# Substitutions in a minibinder against RecX

The target, regulatory protein RecX from an unclassified Bacillota bacterium: MPRVVPDDVAAAKAAALRLLAVRARTAQELERRLVRRGFSPAVAAEVLAWCQSLGYVNDELFAEDWIRNRTGSRPSGRRRIEHELREKGIHPELARRKLDELLSDEDEQARCLELARQQYARLSRLPPEVRWRRLSGFLLRRGFSPEAVHRALAQVDSGYESH

The starting minibinder, 72 residues long: DDEARRRERQRRIAKRLFKEAKENGMSPEEAVEQFAQVFPEDDDDGGYPPRRFAILVHAFLLRFLIRRSRID

The site on RecX is mostly helical. One stretch runs from D8 to A24, with the nonpolar A10, A14, L17, L20 and A21 set among the basic K13, R18 and R23. A second part comprises W50, L54, G55, Y56 and L61.

All structures and outcomes here are computed, so every judgement about binding is a prediction and none is a measurement. Each variant is compared with the parent sequence, meaning the best design up to that point. Substitutions are always in the binder, and target residues are identified as such.

## R51H

R51 sits in the binder's third helix. Its contacts are unknown, because the starting design cannot be placed reliably on the target. With histidine here, the modelled interface deteriorates. The variant's placement is just as uncertain, so no particular interaction can be blamed, and R51 stays.

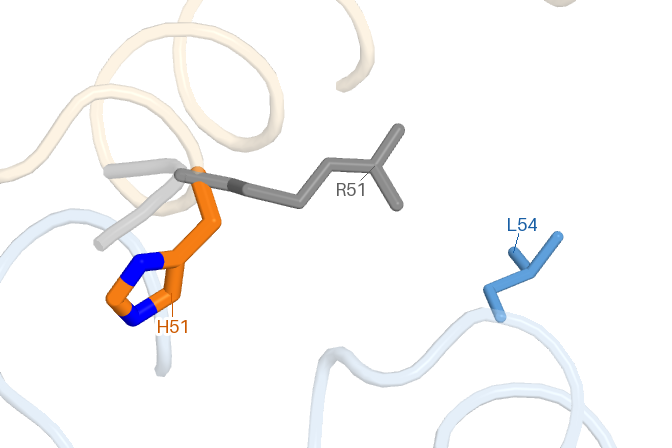
R51H beside target L54, with the old side chain in gray, the new one in orange and the target in blue. The close-ups each come from a single predicted structure, whose polar contacts are dashed; a bond that most other predictions lack is treated as absent in the text.

## E30Q

E30, in the second helix, likewise has no contacts that can be assigned. Swapping it for glutamine removes a negative charge while keeping the shape, and the modelled interface is essentially unchanged. There is still no dependable binding mode, and the substitution is dropped.

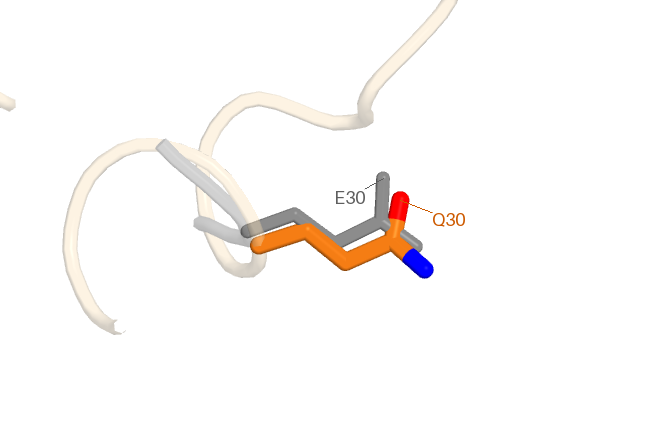
E30Q, with no target residue near enough to be drawn.

## Q10A

Q10 lies in the first helix of the same uncertainly placed binder. Shortening it to alanine improves the modelled interface. Contacts can now be read from the model, although A10 itself makes no lasting one. Alanine favors helices, so it may help by steadying the binder's fold. Q10A enters the parent sequence.

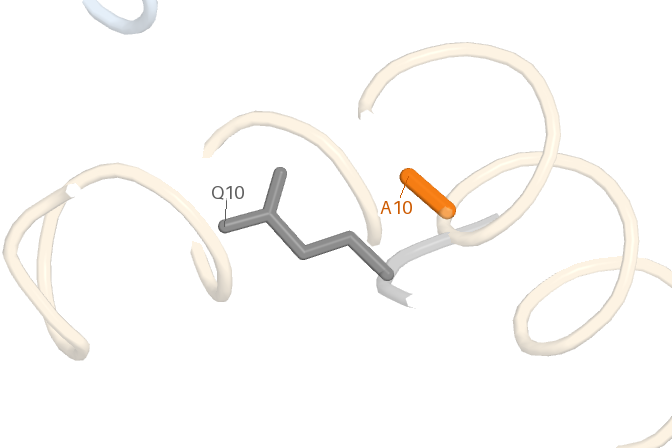
Q10A, with no target residue in range.

## I66F

I66, in the third helix, rests against the target's A10. When phenylalanine takes its place, the modelled interface deteriorates, and the binder no longer has a reliable placement. Both side chains are hydrophobic, which suggests a problem of shape: a rigid ring may not fit where isoleucine does. I66 is retained.

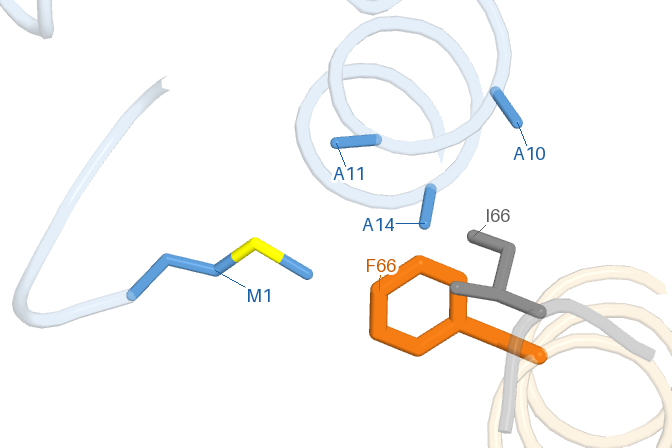
I66F with target M1, A10, A11 and A14.

## D43Y

D43 belongs to an acidic run in the loop before the third helix and has no persistent contact with RecX. Tyrosine here improves the modelled interface greatly. Y43 makes no persistent contact either, so the contacts leave the gain unexplained. Removing one of several neighboring negative charges might ease repulsion within the loop. D43Y joins Q10A in the parent sequence.

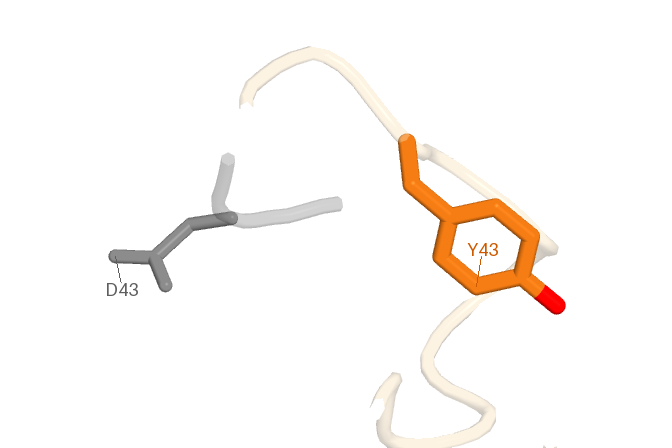
D43Y, with the old binder laid onto the new pose and no target residue close enough to show.

## G47D

G47, further along that loop, also makes no regular contact with the target. The modelled interface deteriorates sharply with aspartate in its place. D47 gains no partner on RecX. Glycine allows backbone angles that other residues find costly, and the loop may need that freedom or may tolerate extra negative charge poorly. The glycine stays.

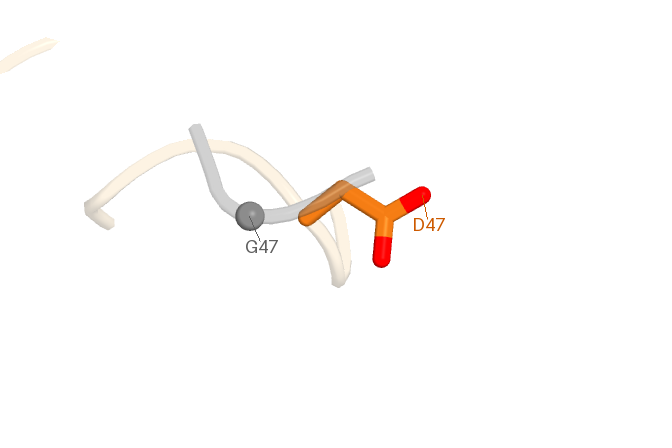
G47D, with no target residue nearby to draw.

## A36I and Y48L

A36, in the second helix, does not engage the target, while Y48, in the loop, hydrogen bonds to the backbone of target A21. With isoleucine at 36 and leucine at 48, the modelled interface deteriorates.

I36 makes no contact that holds, and L48 only grazes target A21. The binder's R52 gains a hydrogen bond to the backbone of target L20 and packs against target A24, evidently without compensating. The lost tyrosine bond is a plausible cause, but this pair cannot separate the two substitutions. Neither is kept.

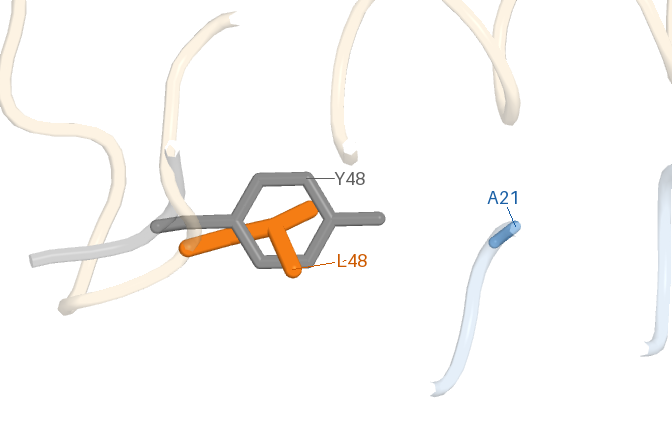
Y48L next to target A21.

## I66E and R70A

I66 packs against target A10, and R70, a turn further along the helix, forms a salt bridge with target D8. Changing them to glutamate and alanine makes the modelled interface deteriorate severely.

Neither new residue holds on to the target. Alanine cannot pair with an aspartate, and glutamate brings a negative charge to a nonpolar spot close to that same acidic residue. Either loss could matter, and both original residues remain.

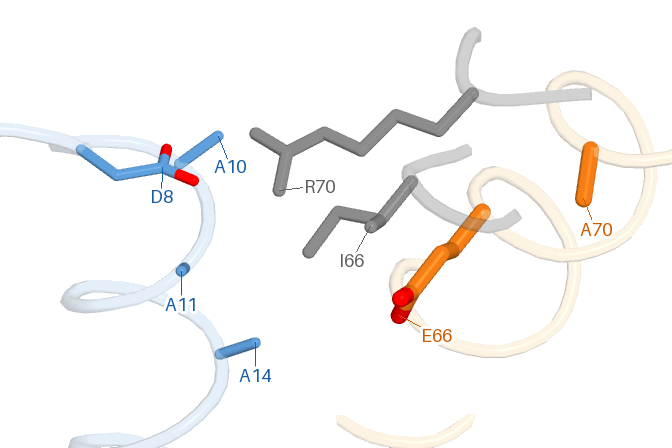
I66E and R70A with target D8, A10, A11 and A14.

## E33R

E33 is a second-helix residue with no sustained target contact. Reversing its charge with arginine causes a large deterioration in the modelled interface. R33 finds no partner on RecX either, so the contacts offer no explanation. The parent sequence keeps E33.

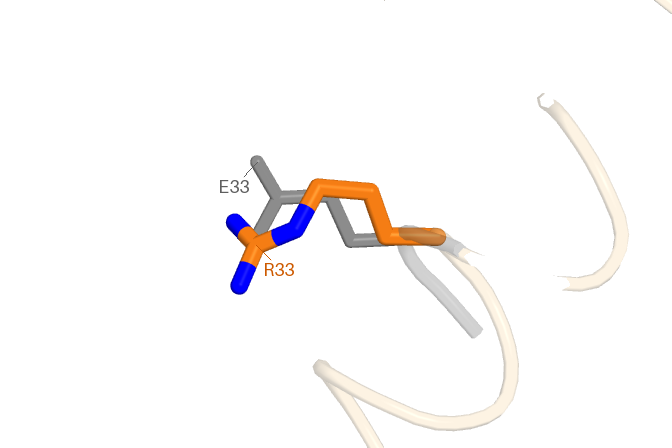
E33R, with no target residue within drawing distance.

## A59I

A59, in the middle of the third helix, packs against target L17. With the larger, branched isoleucine, the modelled interface deteriorates badly, and the binder's placement becomes uncertain. The likely reason is crowding: where two helices meet closely, a methyl group may be all that fits. The alanine is retained.

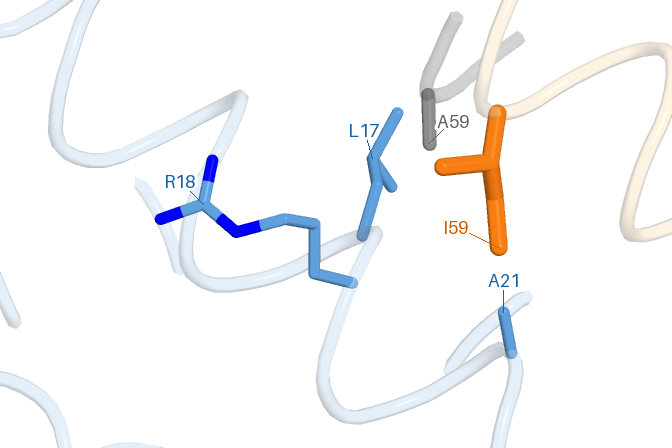
A59I with target L17, R18 and A21, the variant laid onto the earlier design's pose.

## G46P and A54M

Neither G46 in the loop nor A54 in the third helix is in consistent contact with RecX. Together, proline at 46 and methionine at 54 improve the modelled interface.

P46 stays clear of the target, while M54 just brushes target Y56. Proline may restrict a floppy loop, and methionine may add a little nonpolar surface at the rim of the site, but the gain can only be credited to the pair. Both are carried into the parent sequence, alongside Q10A and D43Y.

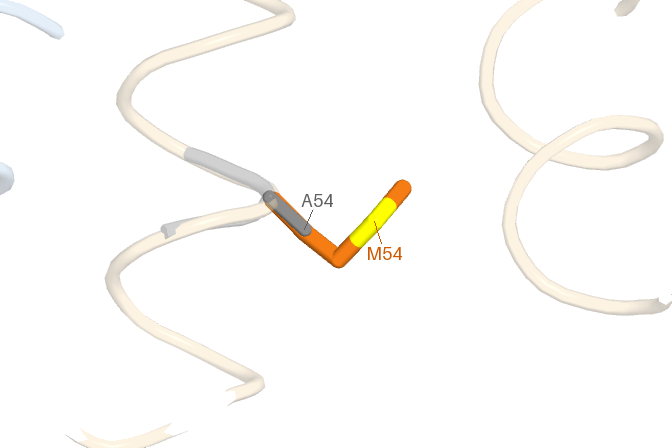
A54M, with no target residue close enough to appear.

## A59I with P46 and M54 in place

In the updated parent sequence, A59 still lies against target L17. On substituting isoleucine, the modelled interface again deteriorates sharply, and no trustworthy placement is found. The same result in two backgrounds strengthens the inference that space here is tight. A59 stays.

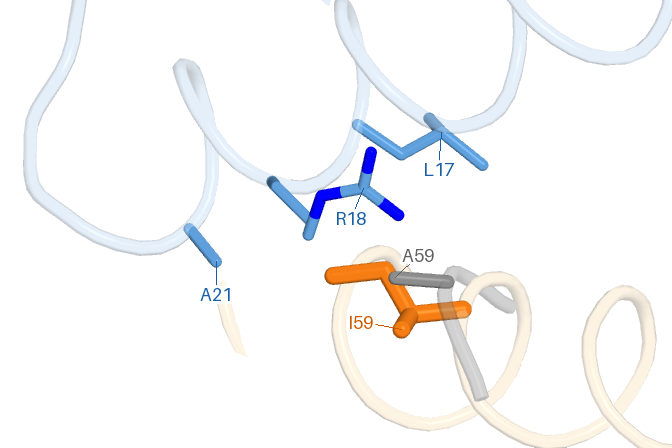
A59I with target L17, R18 and A21.

## E33R with P46 and M54 in place

E33 still has no lasting contact with the target. This time arginine leaves the modelled interface about where it was, and R33 again engages nothing on RecX. The earlier penalty is therefore no fixed property of this charge reversal, and may reflect the surrounding sequence or variability in the prediction. With no gain, E33R is not adopted.

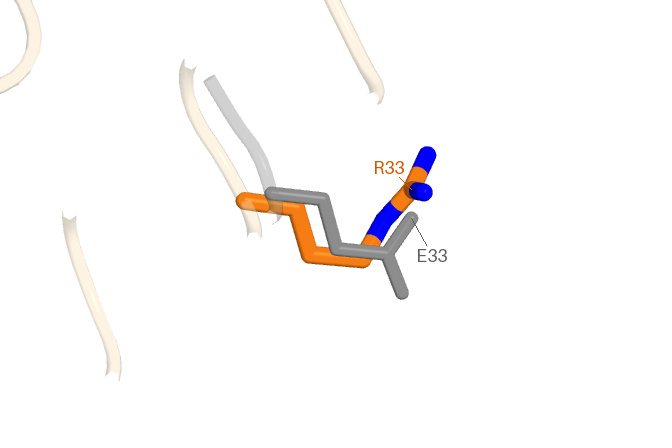
E33R, with no target residue near enough to show.

## R52K

R52, early in the third helix, packs against target A21 and R23. Lysine preserves its positive charge, yet the modelled interface deteriorates greatly. K52 makes only glancing contact with target L20, A21, V22 and R23. Arginine's longer reach and broad, flat guanidinium group probably suit the end of this target helix in a way that charge alone cannot. R52 is kept.

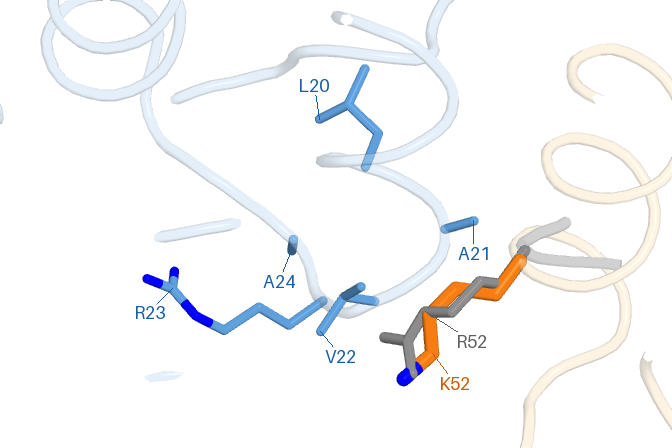
R52K with target L20, A21, V22, R23 and A24.

## A31V and E33R

A31 and E33 both lie in the second helix, and neither is in steady contact with RecX. With valine and arginine in these positions, the modelled interface deteriorates heavily, and the binder cannot be placed with confidence.

E33R alone makes little difference to this parent sequence, so suspicion falls on A31V or on the combination. Valine is bulkier than alanine and less suited to a helix, and could disturb the binder's own packing. Both substitutions are discarded.

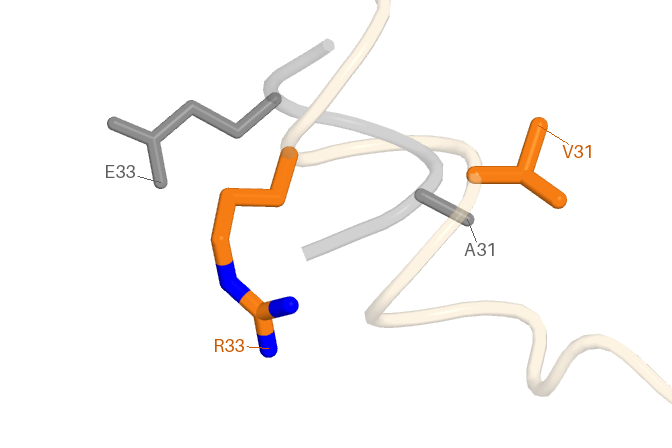
A31V and E33R, with no target residue in range.

## D45H and L62E

D45, in the loop, has no regular target contact, whereas L62, in the third helix, packs against target K13, A14 and L17. Introducing histidine at 45 and glutamate at 62 produces a large deterioration in the modelled interface.

H45 does not engage RecX. E62 still meets target A14 and L17 but loses K13, despite their opposite charges. Placing a carboxylate on a nonpolar patch is a likely cost, although a contribution from D45H cannot be excluded. The parent sequence is unchanged.

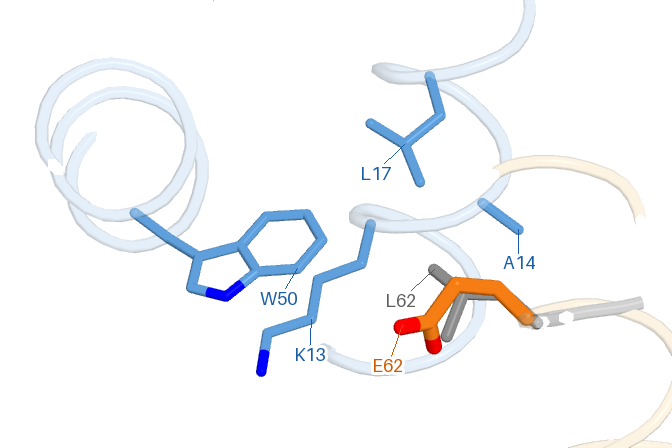
L62E with target K13, A14, L17 and W50.

## Y48L

Y48 hydrogen bonds to the backbone of target A21 in this parent sequence too. With leucine as the only substitution, the modelled interface deteriorates. L48 has no lasting target contact, and its side chain cannot form a hydrogen bond. This supports the view that losing the tyrosine also contributes when it is paired with A36I. Y48 stays.

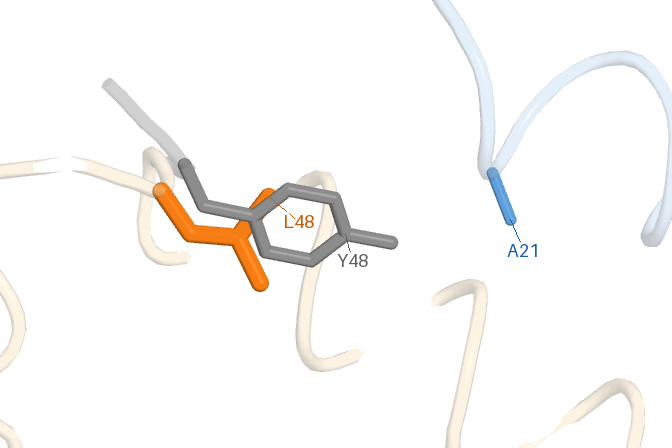
Y48L beside target A21.

## R51A and L56F

In the third helix, R51 lightly touches target G55 and L61, and L56 packs against target A21. With alanine at 51 and phenylalanine at 56, the modelled interface deteriorates steeply.

A51 skims target G55 and Y56, and F56 still lies against target A21, but their neighbors rearrange. The binder's R52 gains hydrogen bonds to the backbone of target L20, A21 and V22 while losing its packing on A21. The binder's Y48 loses its hydrogen bond, and its I55 loses contact with target L17. The larger ring may shift the helix, though R51A could share the blame. New hydrogen bonds do not guarantee a better interface, and neither substitution is kept.

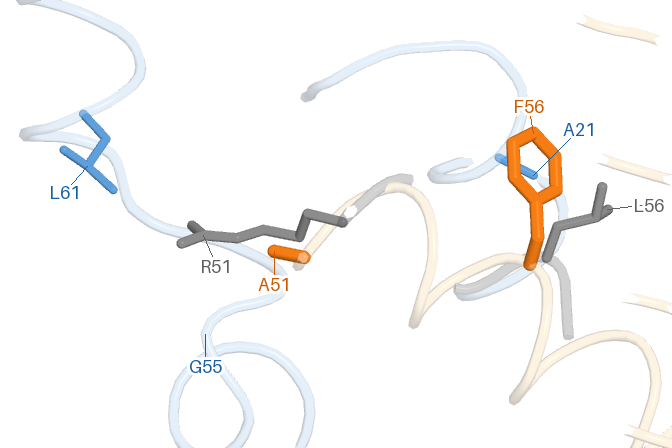
R51A and L56F with target A21, G55 and L61.

## The resulting design

The best design overall carries Q10A, D43Y, G46P and A54M: DDEARRRERARRIAKRLFKEAKENGMSPEEAVEQFAQVFPEDYDDPGYPPRRFMILVHAFLLRFLIRRSRID

Its modelled interface is far better than the starting one and is predicted with confidence. Yet none of the four new residues makes a substantial target contact, which suggests that they help by supporting residues already present.

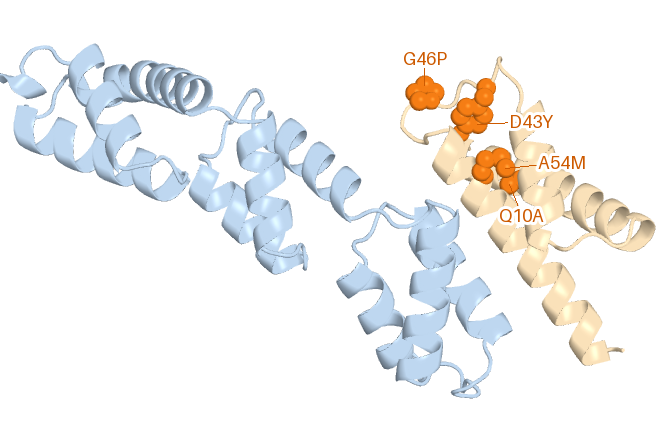
The final complex, with the target in pale blue, the binder in pale orange and the side chains that differ from the start as orange spheres.

## What the predictions favor against RecX

The predictions favor a binder helix with a closely fitted nonpolar face, centered on target L17 and A21. Binder I55 covers target L17, L20, A21 and Y56, and binder L56 also meets A21. Position 59 appears to need a small side chain such as alanine against target L17. Leucine suits position 62, over target K13, A14 and L17, and isoleucine suits position 66, at target A10.

Polar anchors surround this core. The models favor tyrosine at 48 for its hydrogen bond to the backbone of target A21, and arginine over lysine at 52. Binder R70 pairs with target D8. Binder H58 packs against target L17, W50 and Y56 and hydrogen bonds to Y56, while binder E29 packs against and hydrogen bonds to target W50. Positions 29, 55 and 58 are never varied, so their preferences are inferred from contacts alone.

The predictions argue against extra bulk at 59 and 66 and against aspartate in place of G47. Less certainly, since the evidence comes from paired substitutions, they disfavor acidic residues at 62 and 66, phenylalanine at 56, valine at 31 and the loss of R70. Away from the contact face, they favor alanine at 10, tyrosine at 43, and proline at 46 together with methionine at 54.